# Optimizing a nanobody against the sulfur carrier protein ThiS

The starting design is a nanobody, a single antibody domain that usually meets its target through three loops, CDR1, CDR2 and CDR3. It is aimed at the bacterial sulfur carrier protein ThiS, a small protein that carries sulfur for thiamine synthesis. At the outset its seat on ThiS is uncertain: modelling finds no placement that can be trusted, so we cannot say which of its side chains touch the target. All structures and binding effects described here are computed estimates, and none has been tested by experiment.

Target sequence, ThiS: MEGLGCRNPRECRVMRLTVNGESRETDAGTLESLFKSLQLNPSLLLVEYNGKALLRSEWGDVSLGEGDNLELMSISAGG

Starting nanobody: QVQLQESGGGLVQAGDSLRLSCAASGRISNFLLMGWFRQAPGKEREFVAASWKTTIYADSVKGRFTISRNNAKNTVYLQMNSLKPEDTAVYYCVAVASPLSPSDPGNDGAAYWGQGTQVTVSS

Computed backbone of the complex, before any changes:
Amino acid sequence: MEGLGCRNPRECRVMRLTVNGESRETDAGTLESLFKSLQLNPSLLLVEYNGKALLRSEWGDVSLGEGDNLELMSISAGG
Amino acid sequence: QVQLQESGGGLVQAGDSLRLSCAASGRISNFLLMGWFRQAPGKEREFVAASWKTTIYADSVKGRFTISRNNAKNTVYLQMNSLKPEDTAVYYCVAVASPLSPSDPGNDGAAYWGQGTQVTVSS
């Protein structure tokens, strides 16, 4: 387990999510921690969680789990 | 490459309605998302509504505002009913042509912004 950077069972909880149709492993349990790990700006982000478009106020209510499906749209300053 | 032109803003009384329009011009069509953000003085720009895979609304406007699109005209509309003084802001149109890539999630799609249109709601 030391080779995986884990010290106890809770720290080894790596989940597999689908993000924009592609599989991704993460240990993020919340949307905010997931967005941070993906280097996304949450102020310009739209989220669909398991087929439901989320209001920004609902982001804090989500507990990410194995097999969850996310569709993300990042709106950033373009060219 | 793309220009967004908003119209329909103005000064109205609380309870009134306004309809905003935003037309995209240039070589790009078939935007994945067209939508609206707003910015009140001294505040950060905040999400209002988007036409994406579905329609998405901010909590504060749900039930009062309706977004729609005319893809043949590359135009998005925001019907704003039951306006409140707290809706006072500059409203910005946004359009996004490219999806976020999961294999490179830091590589956002190109987003285009309009110049903004002022909406003022007096009590």

Residues are numbered sequentially along each chain, not by an antibody scheme. CDR1 lies around position 32, CDR2 in the fifties, and CDR3 from about 96 to 111. Each mutant below is built from the best design so far, which we call the parent; at first, that is the starting nanobody.

**Mutants**

Mutant 1. With the substitutions Pro102Asp and Asp108Gly, both in CDR3, the binder is predicted to bind the target about as tightly as the parent. The parent's contacts here are unknown. In the mutant's model, the new Asp102 lightly touches the target's Glu22, and Gly108 grazes the target's Met73 and Ser74. An acidic side chain beside an acidic glutamate has little to gain, which may be one reason the pair brings no advantage. The parent is unchanged.

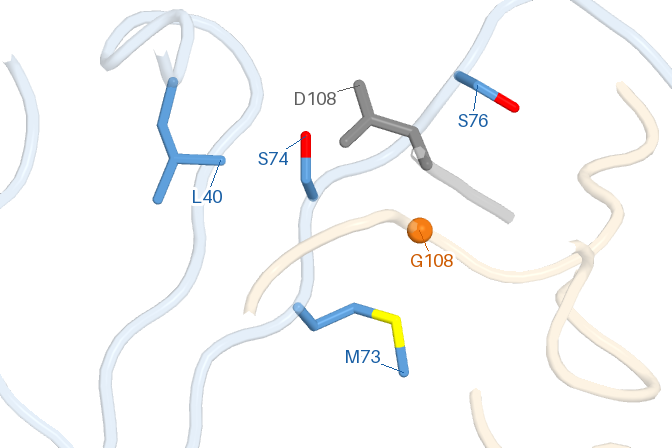
Close-up of the binder's Asp108Gly near the target's Leu40, Met73, Ser74 and Ser76, with the old side chain in gray, the new one in orange and the target's residues in blue. Dashes in these pictures mark polar contacts in a single prediction; the description keeps to bonds found in a majority of the models.

Mutant 2. The Ser103Ala and Gly109Thr variant's predicted binding to the target parallels the parent's. Both substitutions are again in CDR3. Ala103 gives up a hydroxyl and Thr109 adds a small, branched side chain, yet neither new residue keeps a lasting contact with the target in the model. That fits a neutral result, although the parent's own contacts remain unknown. The parent stays as it was.

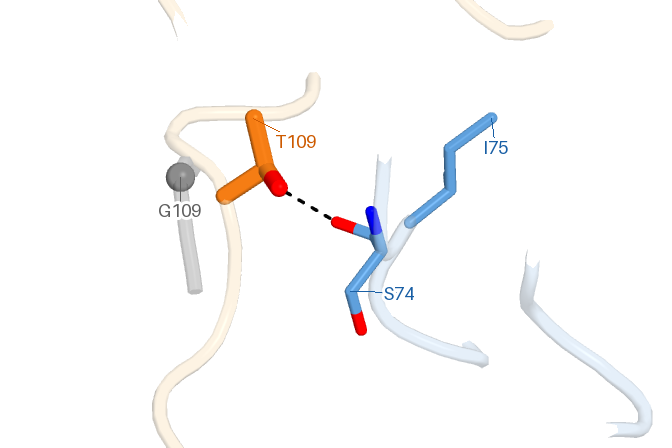
Close-up of the binder's Gly109Thr near the target's Ser74 and Ile75.

Mutant 3. Carrying Trp52His and Lys53Asn, neighbors in CDR2, the binder is probably a weaker binder than the parent, by the model's estimate. Histidine is a smaller aromatic than tryptophan, and asparagine lacks lysine's positive charge. Neither the parent nor the mutant has a dependable pose, so the contacts cannot tell us which loss matters, if either does. The parent is kept.

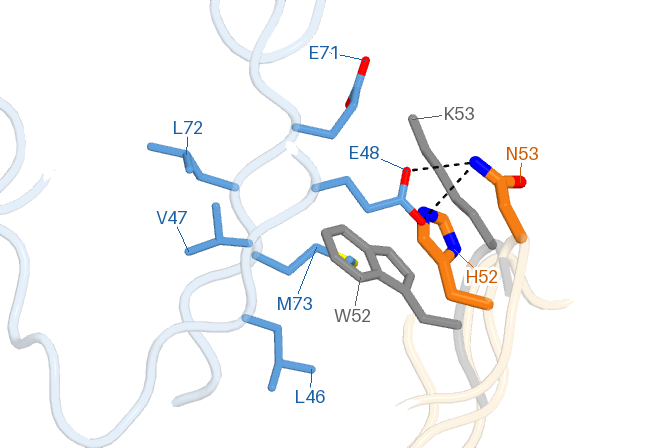
Close-up of the binder's Trp52His and Lys53Asn near the target's Leu46, Val47, Glu48, Glu71, Leu72 and Met73.

Mutant 4. Against the target, the variant with Lys53Arg in CDR2 and Ala111Ser in CDR3 is predicted to perform better than the parent. Now the model shows contacts at both sites. The binder's Arg53 lies against the target's Glu48 and Glu71 and forms salt bridges with both, while Ser111 packs against the target's Ser76 and hydrogen-bonds to it, including to its backbone. A positive side chain between two acidic ones is a sensible match. Lysine is positive too, however, and its earlier position is unknown, so the gain cannot be assigned to either substitution. This mutant becomes the parent.

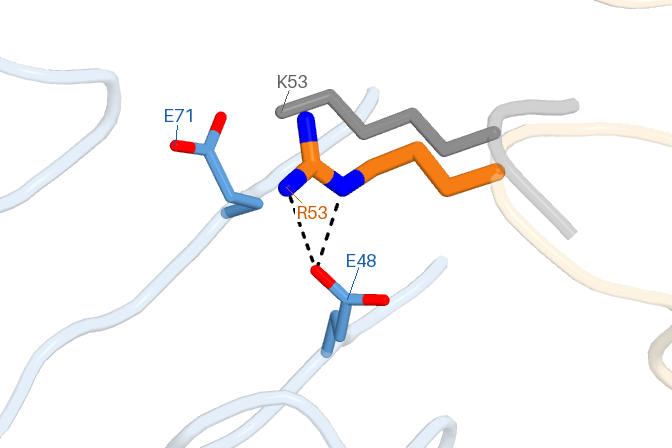
Close-up of the binder's Lys53Arg near the target's Glu48 and Glu71.

Mutant 5. With Arg53Asn and Ser111Thr, the binder is predicted to bind the target less tightly. These are the same two positions, in CDR2 and CDR3. In the parent, Arg53 bridges the target's Glu48 and Glu71, and Ser111 bonds to the target's Ser76. In the mutant, neither new residue can be placed with confidence. Asparagine is neutral and cannot form the salt bridges, which probably contributes; threonine's share is unclear, since it keeps the hydroxyl. The parent is retained.

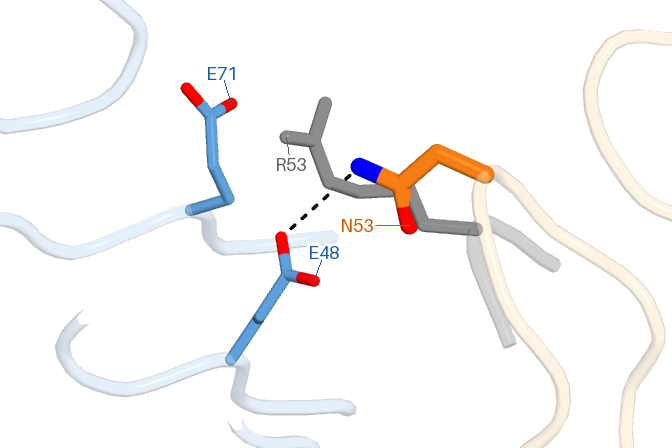
Close-up of the binder's Arg53Asn near the target's Glu48 and Glu71.

Mutant 6. The variant with Tyr57Phe in CDR2 and Asp108Gly in CDR3 outperforms the parent in predicted binding to the target. The direct changes are small. Residue 57 brushes the target's Leu55 both before and after, and Gly108 gains only a glancing contact with the target's Ser74. Elsewhere, the binder's Asp59 now packs on the target's Ser57 and its side chain hydrogen-bonds to the backbone of the target's Arg56. That new anchoring may account for some of the improvement, but the contacts do not show which substitution brings it about. Asp108Gly also appeared in Mutant 1, with a different partner and no gain. This mutant is the new parent.

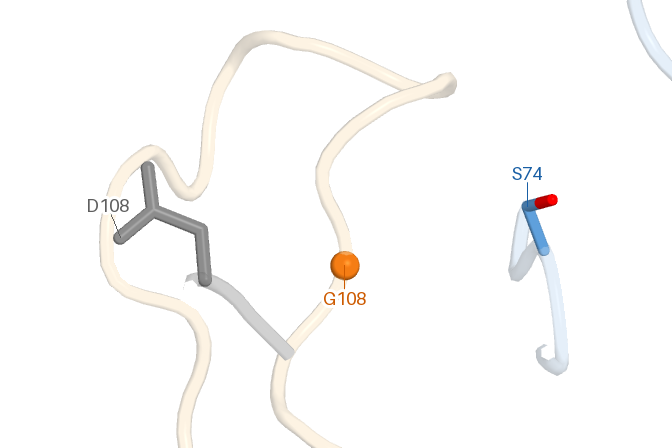
Close-up of the binder's Asp108Gly near the target's Ser74, with the old binder laid onto the new pose.

Mutant 7. Carrying Asp59Pro in CDR2 and Gly106Lys in CDR3, the binder is probably a far weaker binder than the parent, according to the model. The parent's Asp59 hydrogen-bonds to the target's Ser57 and to the backbones of Arg56 and Ser57. Pro59 rests on the target's Leu55 instead, and its side chain cannot make hydrogen bonds. Lys106 does gain a hydrogen bond to the target's Gln39, but the binder's Leu33, Ile56 and Lys62 each lose a packing contact. The lost polar anchor is a likely part of the cost. The parent carries on.

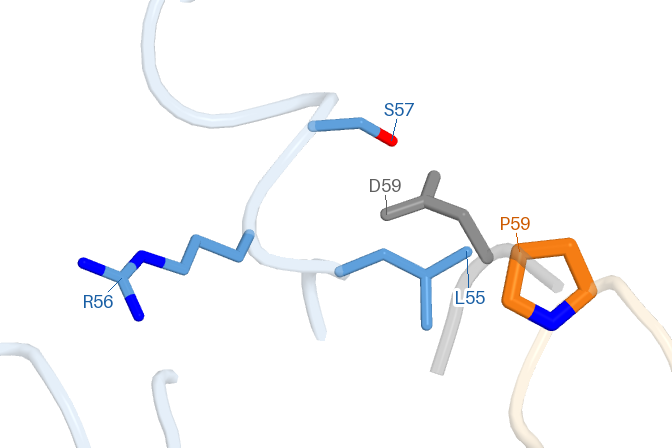
Close-up of the binder's Asp59Pro near the target's Leu55, Arg56 and Ser57.

Mutant 8. Against the target, the variant with Trp52Asp and Asp59Gln, both in CDR2, is predicted to perform far worse than the parent. In the parent, Trp52 covers the target's Leu46, Glu71, Leu72 and Met73, while Asp59 holds the Arg56–Ser57 stretch. The mutant has no dependable position for either new residue. Aspartate is small and negative, so it is a poor substitute for a broad aromatic ring, especially near the target's Glu71. Glutamine can still hydrogen-bond, and its separate effect is unknown. The parent remains in place.

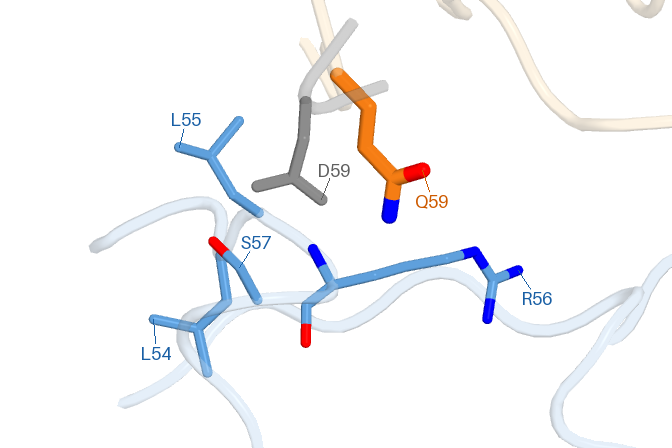
Close-up of the binder's Asp59Gln near the target's Leu54, Leu55, Arg56 and Ser57, with the variant laid onto the earlier design's pose.

Mutant 9. With Leu33Phe in CDR1 and Trp52Arg in CDR2, the binder is predicted to bind the target far less tightly. The parent's Leu33 packs against the target's Met73 and Ile75, beside the patch that Trp52 covers. Neither replacement can be placed reliably. Arginine's charge could suit the target's Glu71, but it does not replace tryptophan's greasy surface over Leu46, Leu72 and Met73, which may be why the charge does not rescue the design. Phenylalanine's part cannot be separated. The parent is not replaced.

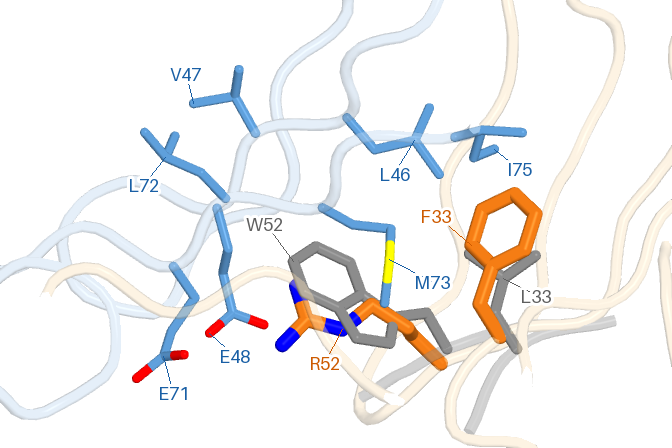
Close-up of the binder's Leu33Phe and Trp52Arg near the target's Leu46, Val47, Glu48, Glu71, Leu72, Met73 and Ile75, with the variant laid onto the earlier design's pose.

Mutant 10. The Thr55Ile and Phe57Gly variant's predicted binding to the target underperforms the parent's. Both positions are in CDR2 and touch the target only lightly: Thr55 at Ala53, Phe57 at Leu55. Ile55 loses its slight contact, and Gly57 keeps a faint one. The binder's Asp59 also loses its hydrogen bond to the backbone of the target's Arg56. Glycine removes a whole aromatic side chain and can loosen a loop, so an indirect effect is possible, though not demonstrated. The parent is unchanged.

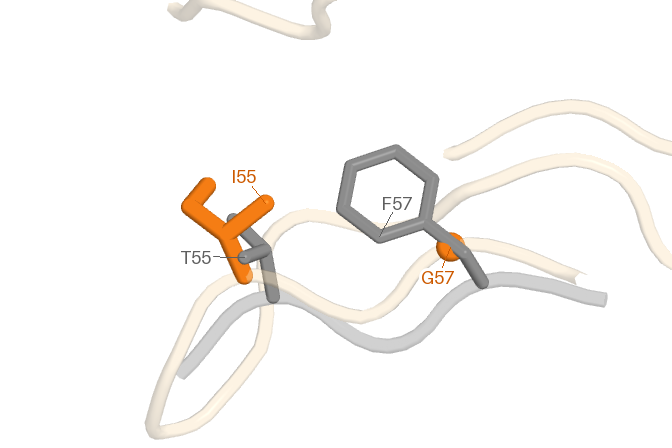
Close-up of the binder's Thr55Ile and Phe57Gly, with no target residue close enough to be drawn.

Mutant 11. Carrying Phe57Leu in CDR2 and Gly108Tyr in CDR3, the binder is probably a weaker binder than the parent, as modelled. Leu57 still only grazes the target's Leu55. Tyr108 packs on the target's Met73, and the binder's Trp52 reaches the target's Val47. Against these gains, Asp59 loses its bond to the Arg56 backbone, Ser103 its hydrogen bond to the target's Glu22, and Pro105 its packing on the target's Val19. Tyrosine is much bulkier than glycine and may push CDR3 out of place. The parent is kept.

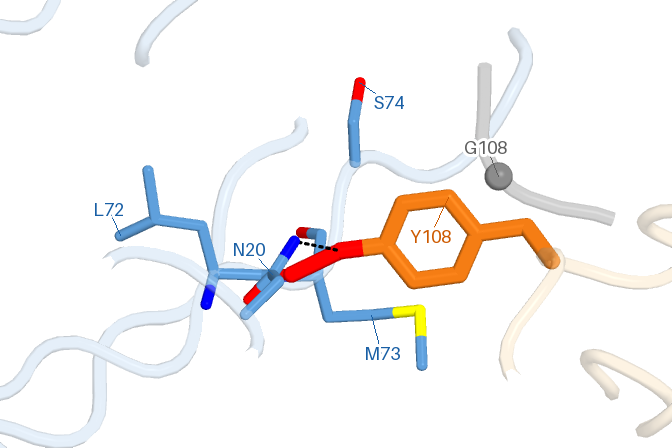
Close-up of the binder's Gly108Tyr near the target's Asn20, Leu72, Met73 and Ser74.

Mutant 12. Against the target, the variant with Ser103Lys and Pro105Ile, both in CDR3, is predicted to perform on par with the parent. Ser103 hydrogen-bonds to the target's Glu22, whereas Lys103 lightly touches both Glu22 and Arg24. Pro105 packs on the target's Val19, Arg24 and Leu72, whereas Ile105 moves to Leu40. The binder's Trp113 also loses contact with the target's Ala77. Lysine's attraction to glutamate may be offset by repulsion from arginine, in keeping with the even result. The parent stays.

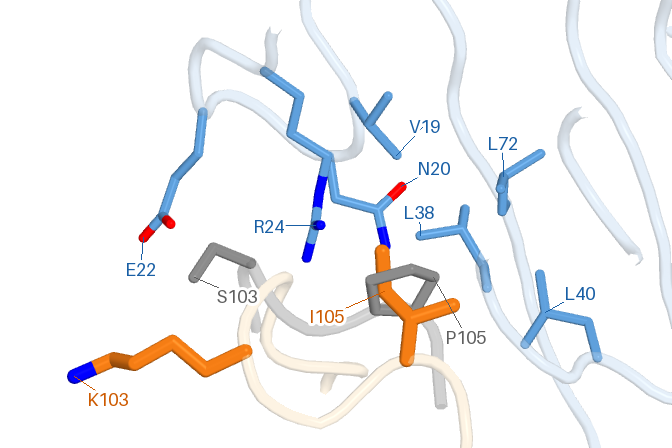
Close-up of the binder's Ser103Lys and Pro105Ile near the target's Val19, Asn20, Glu22, Arg24, Leu38, Leu40 and Leu72.

Mutant 13. With Leu33Val in CDR1 and Ala58Met in CDR2, the binder is predicted to bind the target far less tightly. Val33 still packs on the target's Met73 and adds Leu46, but it loses Ile75. Residue 58 only brushes the target's Leu55 in either form. Around them, the binder's Thr55 gains a hydrogen bond to the target's Glu48, while Arg53 loses packing on Glu71 and Ile56 loses its packing on Leu46 and Ala53. Valine's shorter side chain may fill the space less well, but this mixed exchange does not fully explain so large a drop. The parent holds.

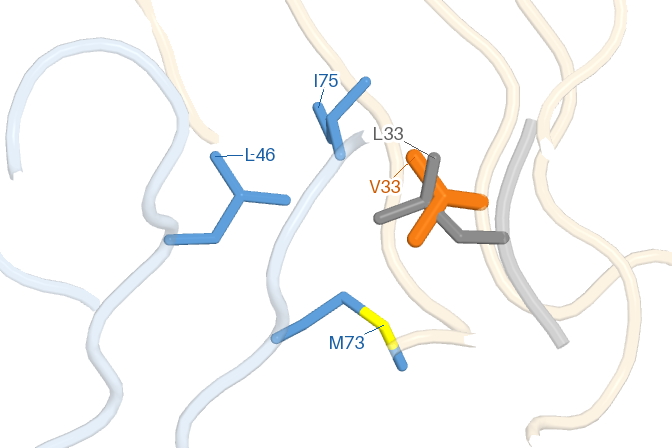
Close-up of the binder's Leu33Val near the target's Leu46, Met73 and Ile75.

Mutant 14. The Arg53Tyr and Asp59Phe variant's predicted binding to the target falls far below the parent's. Both CDR2 positions make polar contacts in the parent: Arg53 through salt bridges to the target's Glu48 and Glu71, Asp59 through hydrogen bonds around Arg56 and Ser57. Neither aromatic replacement settles into a dependable pose. Tyrosine and phenylalanine offer rings but not the charges they replace, a likely reason for the loss. The parent is retained.

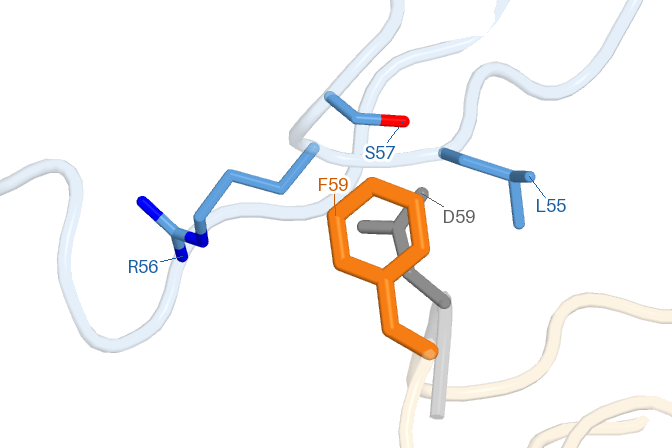
Close-up of the binder's Asp59Phe near the target's Leu55, Arg56 and Ser57.

Mutant 15. Carrying Ile56Val and Phe57Gly, side by side in CDR2, the binder is probably a weaker binder than the parent, on the model's evidence. Ile56 packs on the target's Leu46 and Ala53; Val56 keeps only Ala53. Gly57 has the same faint contact with the target's Leu55 that Phe57 had. Valine is one carbon shorter, which may explain the lost Leu46 contact, but the glycine could also contribute. The parent continues.

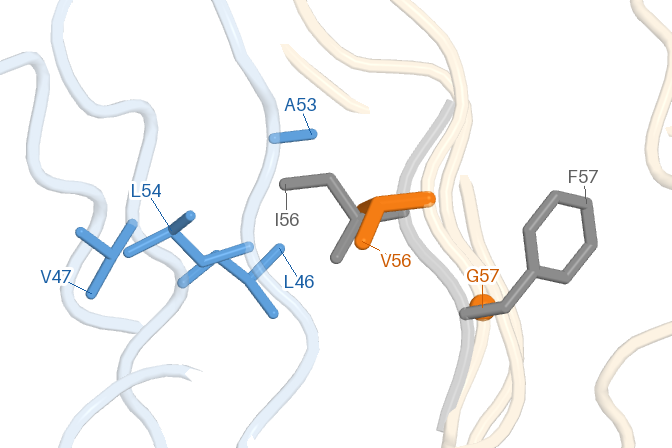
Close-up of the binder's Ile56Val and Phe57Gly near the target's Leu46, Val47, Ala53 and Leu54.

Mutant 16. Against the target, the variant with Leu33Trp in CDR1 and Val96Phe in CDR3 is predicted to perform far worse than the parent. Leu33 and Val96 both pack on the target's Met73 and Ile75. The replacements are also hydrophobic, but much larger, and neither has a reliable placement. Two bulky rings may simply be too much for a space that suits smaller side chains. The parent is unchanged.

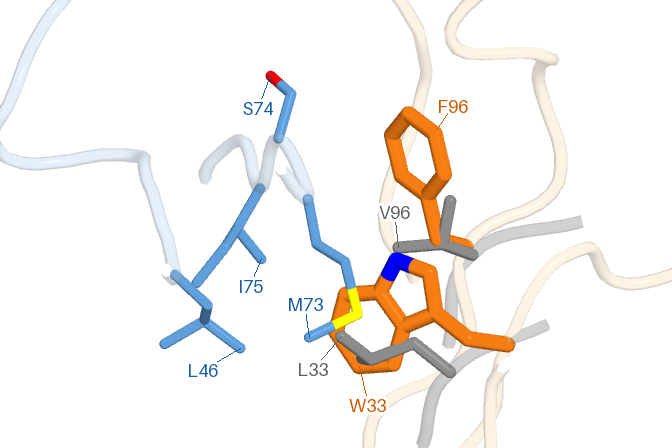
Close-up of the binder's Leu33Trp and Val96Phe near the target's Leu46, Met73, Ser74 and Ile75.

Mutant 17. With Arg53Ile in CDR2 and Ser103Pro in CDR3, the binder is predicted to bind the target far less tightly. Ile53 still packs on the target's Glu48 and Glu71, but without a charge it makes no salt bridge. Pro103 swaps Ser103's hydrogen bond to the target's Glu22 for a light touch on Asn20. The binder's Asp59 also loses its bond to the Arg56 backbone. Leaving two acidic residues without a positive partner is a plausible cost, though the proline may add to it. The parent remains.

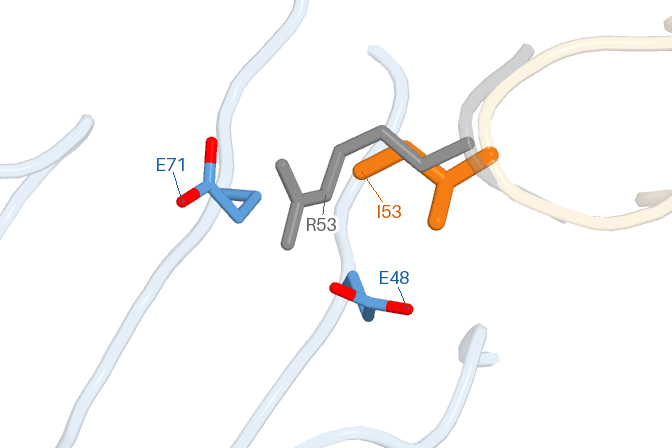
Close-up of the binder's Arg53Ile near the target's Glu48 and Glu71.

Mutant 18. The variant with Leu32Ile in CDR1 and Thr54Gln in CDR2 outperforms the parent in predicted binding to the target. Residue 32 packs on the target's Met73 in both forms. Thr54 only brushes the target's Glu48 and Ala53, whereas Gln54 hydrogen-bonds to Glu48 and to the backbone of Gly51, and packs on Ala53. The binder's Leu33 gives up its contact with Met73. Glutamine's longer polar side chain offers a reasonable explanation for the gain, but isoleucine's share is not isolated. This mutant becomes the parent.

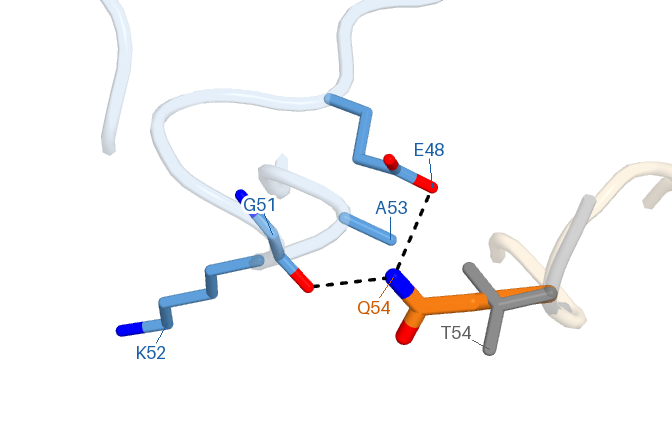
Close-up of the binder's Thr54Gln near the target's Glu48, Gly51, Lys52 and Ala53.

Mutant 19. Carrying Trp52Asn in CDR2 and Pro105Phe in CDR3, the binder is probably a far weaker binder than the parent, by the computed estimate. Asn52 makes only slight contact with the target's Glu48 and Met73 in place of tryptophan's broad packing. Phe105 keeps the target's Leu40 but loses Val19 and Leu72. The binder's Arg53 also loses packing on Glu48, and Val96 on Met73. Asparagine is small and polar, so it probably leaves the target's greasy patch poorly covered; phenylalanine's effect is not separated. The parent stands.

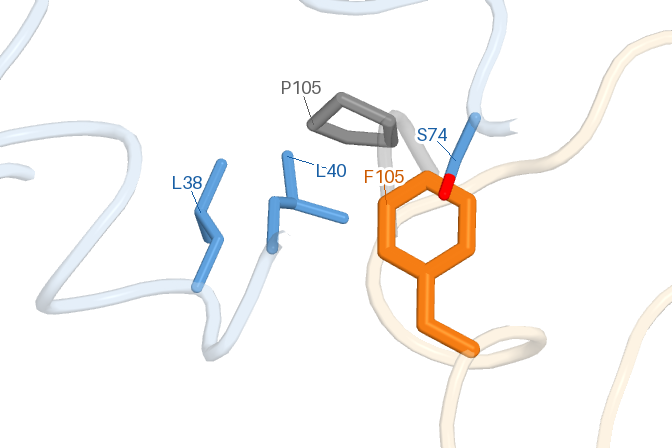
Close-up of the binder's Pro105Phe near the target's Leu38, Leu40 and Ser74, with the old binder laid onto the new pose.

**The final design**

The best design is therefore Mutant 18. Relative to the starting nanobody it carries Leu32Ile, Lys53Arg, Thr54Gln, Tyr57Phe, Asp108Gly and Ala111Ser. It is predicted to bind far better than the start, and its modelled pose is now a confident one.

Final nanobody: QVQLQESGGGLVQAGDSLRLSCAASGRISNFILMGWFRQAPGKEREFVAASWRQTIFADSVKGRFTISRNNAKNTVYLQMNSLKPEDTAVYYCVAVASPLSPSDPGNGGASYWGQGTQVTVSS

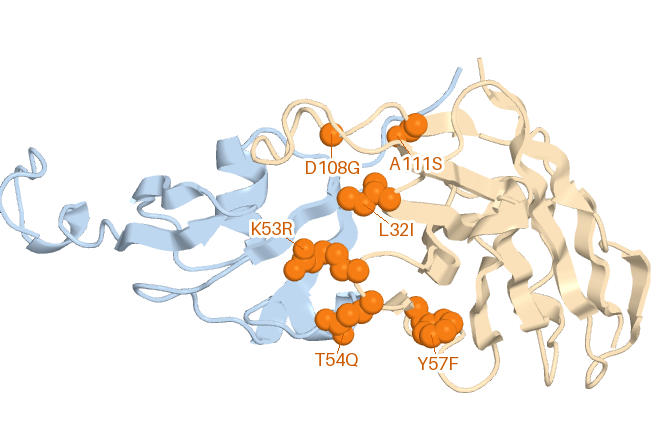
The whole final complex, with the target in pale blue, the binder in pale orange and the side chains that differ from the start shown as orange spheres.

**What this target wants from a binder**

The predictions favor a greasy center with polar anchors around it. At the center, the binder's Trp52 covers the target's Leu46, Leu72 and Met73, with Leu33 and Val96 packing nearby. Histidine, aspartate, arginine and asparagine at 52 all came with weaker predicted binding, so a large, greasy aromatic looks best there. At 33, valine, phenylalanine and tryptophan all accompanied large losses, which favors keeping leucine. Smaller hydrophobics also seem to suit 56 and 96, though the evidence there is thinner.

Around that center, position 53 wants a positive charge facing the target's Glu48 and Glu71; asparagine, tyrosine and isoleucine all accompanied losses. Position 59 favors aspartate, which bonds to the target around Ser57, over proline, glutamine or phenylalanine. Glutamine at 54 and serine at 111 add plausible hydrogen bonds, but each arrived with a partner.

CDR3 is uneven. Position 103 tolerates alanine or lysine in the pairs tried, and isoleucine at 105 came at no overall cost. Glycine at 108 looks safer than tyrosine. Phenylalanine at 57 is favored over glycine or leucine despite its slight contact, for reasons the model leaves open.

What to avoid, then, is small or charged side chains at 52, uncharged ones at 53, and loss of the acid at 59. Because every mutant changed two positions at once, these are patterns to test, not separate proofs.